Engineer: The target is a YdhG-like domain-containing protein: MCQDQSMKTSIATSVDEYIAAQPEGLRPKLEQVRAAIRKAVPDAVEGIGYRMPGYKLHGKPMLYFAGFKEHYSLFAASGTFFAALEEELRGYELRKGTIHFRLDKPVPVKLIGRIAKLRAEGIAAARKKATQ
The starting minibinder is: GLSKAERTARAVSIMKSLIDQFDTAIERGEPVGDLDFSLLNWDDLSDDTRDIIRDIEDNLKELEKLPKSSKAFAKIANRVAQDLGYAEFQVQI

Structure prediction before any mutation:
């Protein structure tokens, strides 16, 4: 086990550690994101990737999230995916593969769960095609 | 020409190298201004990826002005580390 004793500020090694290092107002928001993803896709493996907390399914990147000074973001990786949720995403700031959430609004846990399920379905479908 | 998959793999490799360079410079207390993002093919990058890289470049310039022991340095270095990860993710998708 390699532990960086000289630089505690660069990379969290677990989602627990990442969230604990966030400002107090952000921590409960990120815990709700975490809980929504875990509930929606219980088989997904939690960890740190791309310096962000997130989830892999069957070894593939599924969904990642990060906290920022004035928002938090969900990184979902597919523009086709966003087209499928167009109505539900109306009013959110969207960028390629990324959804921004304001800190002054409730966490949209149902939407986040739906996003996680759609990502998981896409990964499962791609695996099925690869085994034909 | 290179296929899309080959261009993506190349961009990911470049991002991983830049991340390693940044991490090493921070660990060793060395200058952080040597990261060269022009190695990426900018025509292949999304607007979001370009914006993040511009933010990183601006923050690297700020880090060069700050004492490495300062709170401001640590704060901006953490932001750069996060943005580098985000850029790697964006390049990969």
């Amino acid at each position: 086990m390699c532990q960086d004793q000289s630089m505690k500020t660069s990379i969290a090694t677990s989602v627990d550690e990442y969230i604990a290092a966030q400002p107090e107002g952000l921590r409960p928001k990120l815990e709700q994101v975490r809980a929504a993803i875990r509930k929606a896709v219980p088989d997904a493996v939690e960890g740190i990737g791309y310096r962000m907390p997130g989830y892999k399914l069957h070894g593939k990147p599924m969904l990642y999230f990060a906290g920022f000074k004035e928002h938090y973001s969900l990184f979902a990786a597919s523009g086709t995916f966003f087209a499928a949720l167009e109505e539900e995403l109306r009013g959110y700031e969207l960028r390629k593969g990324t959804i921004h959430f304001r800190l002054d609004k409730p966490v949209p846990v149902k939407l986040i769960g739906r996003i996680a399920k759609l990502r998981a379905e896409g990964i499962a479908a791609a695996r099925k095609k690869a085994t034909q | 020409g290179l296929s899309k998959a080959e261009r993506t793999a190349r961009a990911v490799s470049i991002m991983k190298s830049l991340i390693d360079q940044f991490d090493t410079a921070i660990e060793r207390g060395e200058p952080v201004g040597d990261l060269d993002f022009s190695l990426l093919n900018w025509d292949d990058l999304s607007d979001d990826t370009r914006d993040i890289i511009r933010d990183i470049e601006d923050n690297l310039k700020e880090l060069e002005k700050l004492p490495k022991s300062s709170k401001a340095f640590a704060k901006i270095a953490n932001r750069v580390a996060q943005d580098l990860g985000y850029a790697e993710f964006q390049v990969q998708i």

Analyst: All structures and binding changes here are computed predictions, not measurements.

Engineer: Binder Tyr86, in helix 3, rests against target Phe75. Evaluate Y86Q: better binder, worse binder, or equivalent?

Analyst: A better binder, as predicted, so it becomes the parent sequence. Gln86 keeps that contact and hydrogen-bonds to the backbone of target Lys96, which may explain the gain. The pose shifts, bringing binder Asp51 against target Lys96 and binder Ile93 against target Pro61.

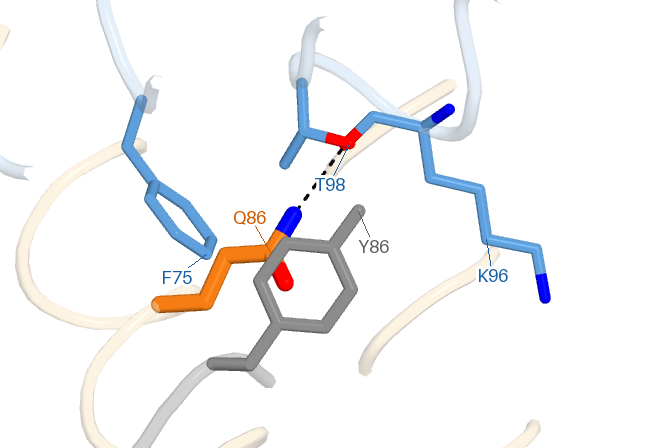
Y86Q, with the old side chain gray, the new one orange, and target Phe75, Lys96 and Thr98 blue. Dashes in these pictures mark polar contacts in a single prediction; some don't hold up in repeat predictions, and the text doesn't count them.

Engineer: In binder helix 3, Lys71 has no steady contact and Glu88 lies against target Tyr50. Would K71E with E88M make binding worse or better?

Analyst: Far worse, by prediction, so both are dropped. The variant has no reliable pose, leaving no contacts to show which mutation is responsible.

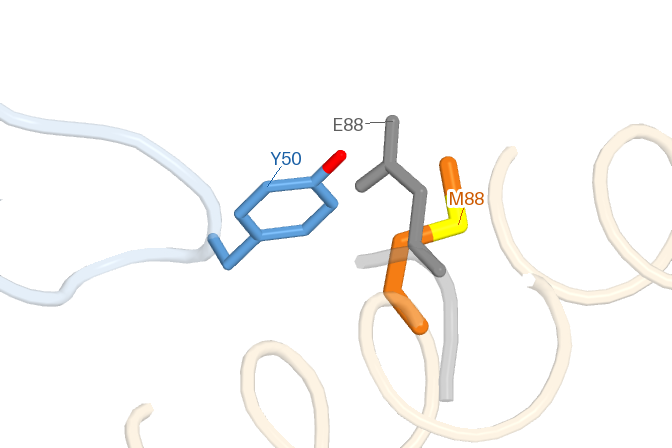
E88M beside target Tyr50.

Engineer: Target Arg51 forms a salt bridge with binder Asp23 in helix 1 and touches binder Ala81 in helix 3. Binder Arg28 has no lasting contact. Relative to the parent sequence, would D23E, R28K and A81K together be expected to raise or lower binding?

Analyst: Lower it sharply, most likely, so the parent sequence stays. No convincing pose emerges. Lys81 might crowd and repel target Arg51, but the trial doesn't isolate it.

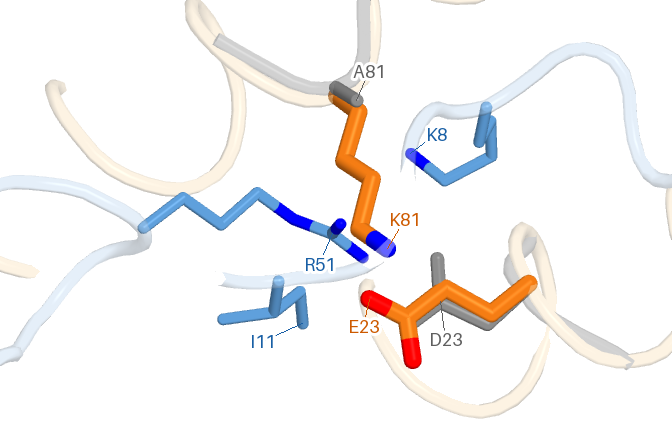
A81K and D23E laid onto the earlier pose, with target Lys8, Ile11 and Arg51.

Engineer: D23L replaces that same bridging aspartate, and I93N changes the binder's last residue, which touches target Pro61 and Ala77. I need a binder at least as good as the parent sequence. Does this pair clear that bar?

Analyst: No, it is predicted to fall far short and is discarded. Its placement is uncertain. Losing the nonpolar contacts of binder Ile93 is one possible cause.

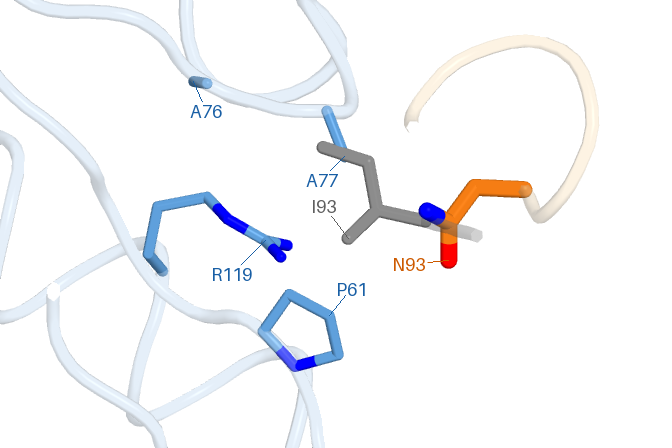
I93N with target Pro61, Ala76, Ala77 and Arg119.

Engineer: In binder helix 3, Phe89 sits among target Tyr50, Pro61, Tyr64, Phe75 and Ala76, while binder Gln90 grazes target Lys96 and Gly97. Tell me if F89S with Q90H compromises binding.

Analyst: Yes, predicted binding is badly compromised, and neither is kept. There is no dependable pose. Serine is probably too small and polar for that hydrophobic pocket, though Q90H may contribute.

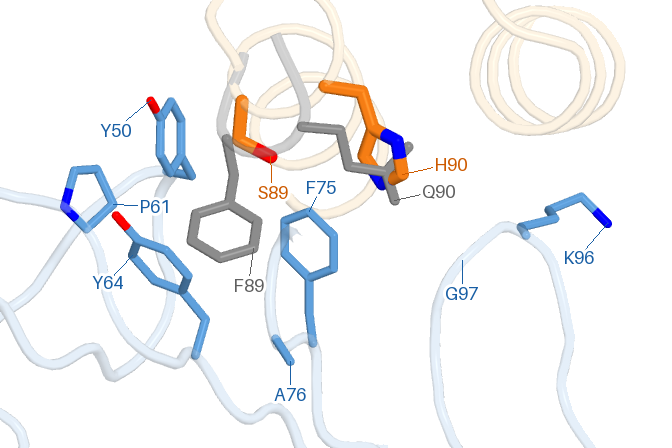
F89S and Q90H with target Tyr50, Pro61, Tyr64, Phe75 and Lys96.

Engineer: Binder Asp48, in helix 2, touches target Lys96 and hydrogen-bonds to the backbone of target Gly97. Is D48G better, worse, or equivalent?

Analyst: A far worse predicted binder, so Asp48 stays. The pose is unresolved. Glycine removes the contacting side chain and may also loosen the helix.

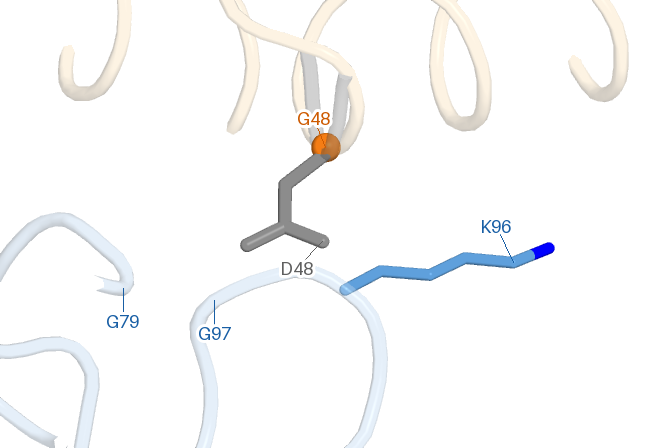
D48G laid onto the earlier pose, with target Gly79, Lys96 and Gly97.

Engineer: Binder Ala5, in helix 1, has no steady contact. In helix 3, binder Asn78 and Gln82 only brush target Thr9 and Phe68, respectively. Hypothetically, would A5K, N78D and Q82E make binding worse or better?

Analyst: Better, in the prediction, and all three join the parent sequence. Asp78 meets target Phe68 and hydrogen-bonds to the backbone of target Lys69. Binder Glu82 nestles against target Phe68, Phe75, Thr98 and His100, hydrogen-bonding to target His71, Ser73 and His100. These donors plausibly suit carboxylates, although no mutation is isolated here. Binder Lys5 stays unengaged.

The pose also shifts: binder Lys16, Ile19 and Asp20 reach target Tyr50, while binder Asp48 and Ala81 lose their contacts.

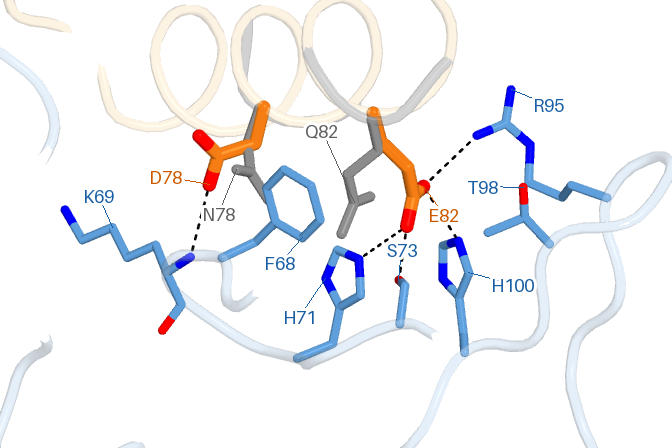
Q82E and N78D, with the old binder laid onto the new pose, near target Phe68, Lys69, His71, Ser73 and His100.

Engineer: Binder Asp23 still pairs with target Arg51, and binder Glu88 now skims target Tyr50. Would D23L with E88M be expected to raise or lower binding?

Analyst: Raise it, most likely, and both carry forward. Leu23 lies against target Arg51 without the salt bridge. Target Tyr50 gains binder Met88 and Val12 as neighbors and loses binder Ile19 and Asp20. Methionine may suit that aromatic ring better than a charged group does. Both mutations appear in earlier losing trials, so their companions or the older pose probably matter there.

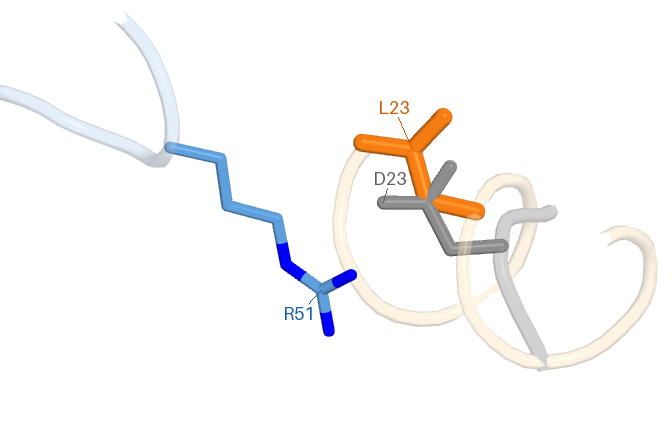
D23L beside target Arg51.

Engineer: Binder Asp20, in helix 1, forms a salt bridge with target Arg51. Binder Arg79, in helix 3, leans on target Arg95 despite their like charges. Does D20E with R79K at least match the parent sequence?

Analyst: No, predicted binding falls short, so both are dropped. Glu20 keeps the bridge, while Lys79 loses the packing but remains near the positive charge. That may leave repulsion with less to offset it, though D20E could also contribute.

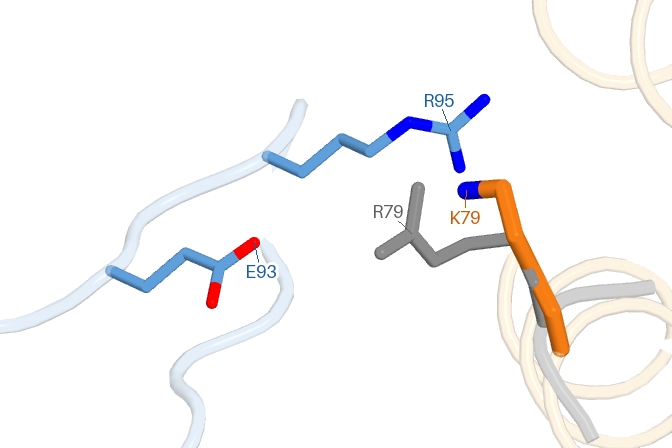
R79K with target Glu93 and Arg95.

Engineer: Binder Phe89 now contacts target Pro61, Met62, Tyr64, Phe75 and Ala76. Tell me if F89A compromises binding.

Analyst: Yes, severely in the prediction, so Phe89 stays. Alanine reaches only target Tyr64 and Ala77, suggesting that this pocket needs a large side chain to fill it.

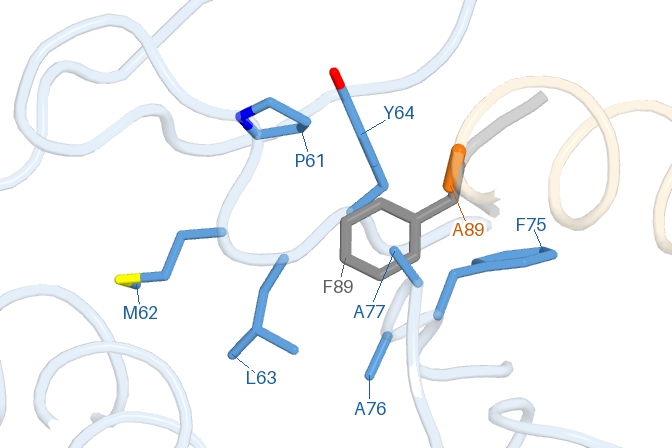
F89A with target Pro61, Met62, Tyr64, Phe75, Ala76 and Ala77.

Engineer: Binder Asp78 engages target Phe68 and the Lys69 backbone, and binder Arg79 touches target Arg95. Evaluate D78N with R79S: better, worse, or equivalent?

Analyst: A worse predicted binder, and neither is retained. Asn78 loses the backbone hydrogen bond, Ser79 hardly reaches target Arg95, and binder Asp55 loses its salt bridge to that arginine. Either mutation could account for the decline.

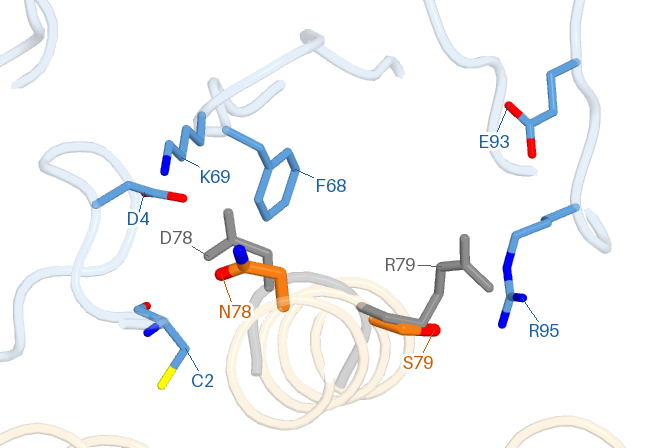
D78N and R79S with target Cys2, Asp4, Phe68, Lys69 and Arg95.

Engineer: Binder Ala81 grazes target Phe68, and binder Phe89 fills its pocket. Would A81Q with F89Y make binding worse or better?

Analyst: Neither; predicted binding is about the same, and the parent sequence stands. Gln81 settles against target Phe68. Binder Tyr89 loses target Phe75 but hydrogen-bonds to target Arg119 and the Met62 backbone. Further contacts form with target Lys69 and Lys96. The contacts don't explain why these additions bring no gain.

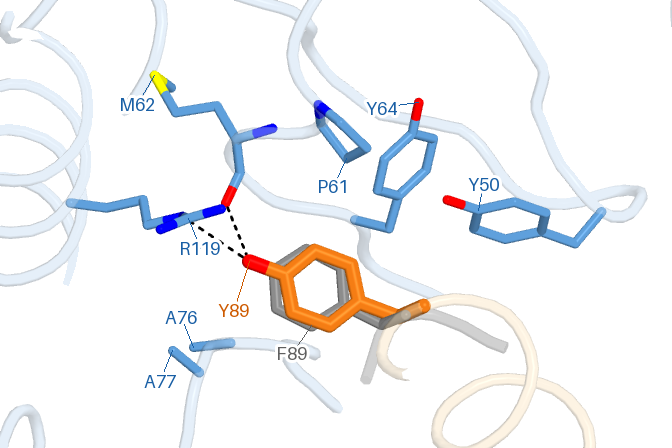
F89Y with target Pro61, Met62, Tyr64, Ala76 and Arg119.

Engineer: Binder Asp78 hydrogen-bonds to the target's Lys69 backbone, and binder Glu82 to target His71, Ser73 and His100. Would D78N with E82Q be expected to raise or lower binding?

Analyst: Lower it greatly, most likely, so both acids stay. Asn78 still touches target Phe68 but loses its backbone bond, and Gln82 loses target His100. Neutral amides appear to be poorer acceptors here than carboxylates.

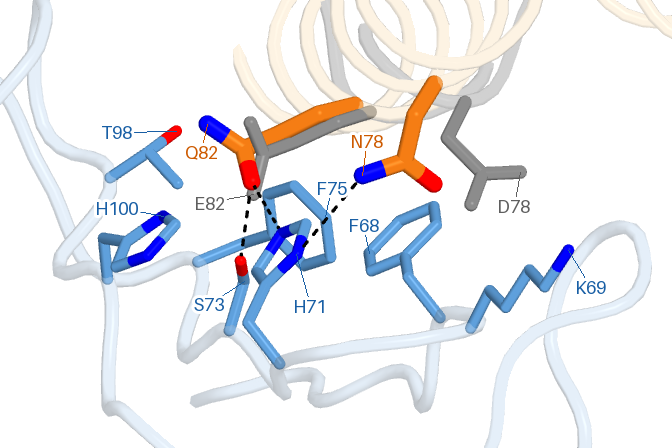
E82Q and D78N with target Phe68, Lys69, His71, Ser73 and His100.

Engineer: E82Q alone changes the binder glutamate holding those histidines and that serine. Is it at least as good as the parent sequence?

Analyst: No, it falls short in the prediction and is set aside. Gln82 keeps its bonds to target His71 and Ser73 but again loses His100, which may need the second acceptor oxygen. The drop is smaller than with D78N added, suggesting binder Asp78 contributes too.

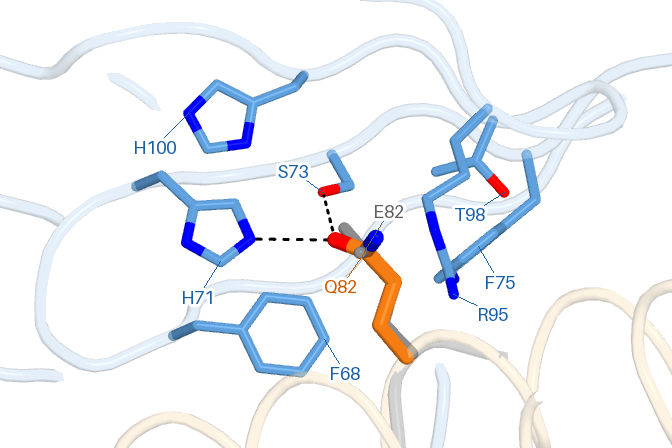
E82Q with target Phe68, His71, Ser73, Phe75 and His100.

Engineer: Binder Leu23 rests on target Arg51, and binder Gln90 hydrogen-bonds to the target's Lys96 backbone. Tell me if L23Y with Q90W compromises binding.

Analyst: It doesn't; predicted binding strengthens, making this the parent sequence. Tyr23 stays against target Arg51. Binder Trp90 covers target Ala77, Lys96 and Gly97 and hydrogen-bonds to the backbone at target Ala76 and Ala77. Binder Gln86 trades its backbone bond from target Lys96 to Thr98, and binder Asp55 gains a salt bridge with target Lys96. Tryptophan's broad ring and NH plausibly suit these loops, though Tyr23 may share the credit.

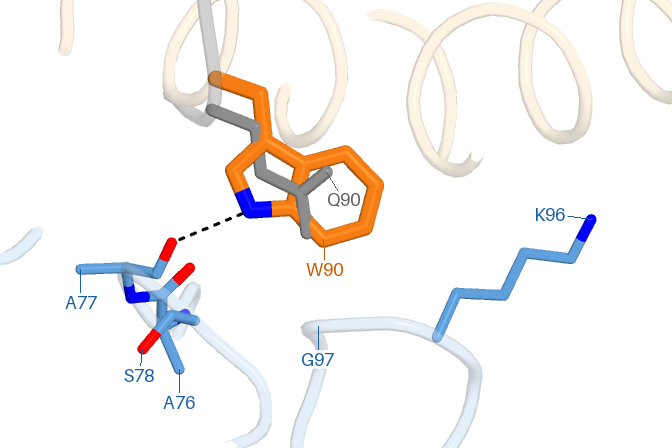
Q90W with target Ala76, Ala77, Ser78, Lys96 and Gly97.

Engineer: Binder Gln86 touches target Phe75 and Gly97 and hydrogen-bonds to the target's Ala76 backbone and Thr98 backbone and side chain. Evaluate Q86R: better, worse, or equivalent?

Analyst: A worse predicted binder, so Gln86 stays. Arginine still bonds to target Thr98, but loses the backbone bonds and puts positive charge near target Arg95. Binder Trp90 also loses its bond to target Ala76. These costs probably outweigh the rearranged salt bridges around target Lys96.

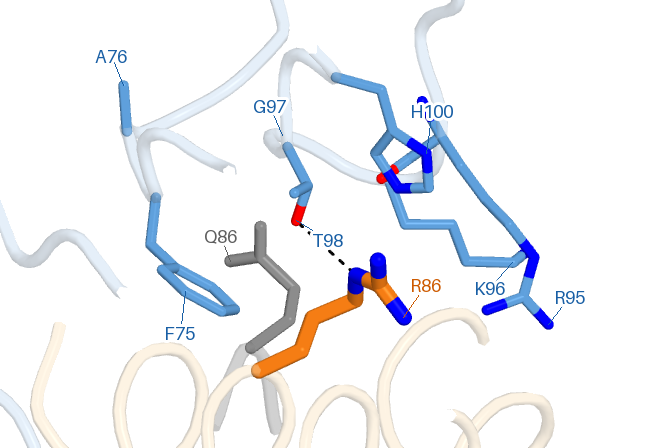
Q86R with target Phe75, Ala76, Arg95, Lys96 and Thr98.

Engineer: Which design is best overall?

Analyst: The one carrying A5K, D23Y, N78D, Q82E, Y86Q, E88M and Q90W, confidently modelled and predicted to bind far better than the start: GLSKKERTARAVSIMKSLIDQFYTAIERGEPVGDLDFSLLNWDDLSDDTRDIIRDIEDNLKELEKLPKSSKAFAKIADRVAEDLGQAMFWVQI

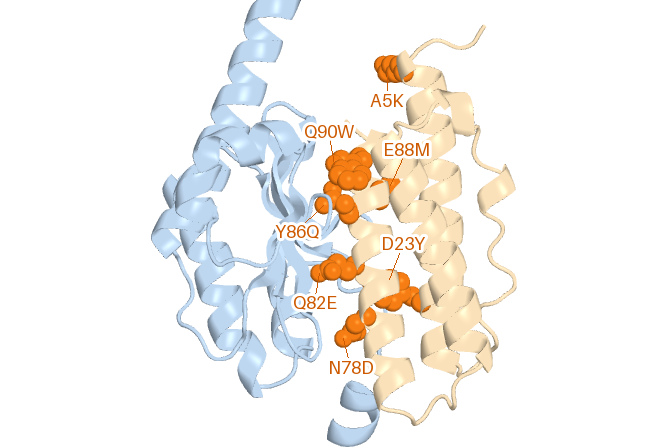
The final complex, with the target pale blue, the binder pale orange and side chains that differ from the start as orange spheres.

Engineer: What does this target want from a binder?

Analyst: The predictions favor an interface carried by binder helix 3. Position 89 needs a large aromatic for the pocket around target Pro61, Tyr64 and Phe75. Carboxylates suit 82, facing target His71, Ser73 and His100, and 78, facing the target's Lys69 backbone. Glutamine at 86 supplies backbone hydrogen bonds.

With less certainty, because they are tested in combinations, the predictions favor binder Trp90 between the target's loops, binder Met88 against target Tyr50, binder Arg79 against target Arg95, and leucine or tyrosine at 23 against target Arg51. They disfavor shrinking 89, neutralizing 78 and 82, arginine at 86 and, at least in the earlier pose, glycine at 48.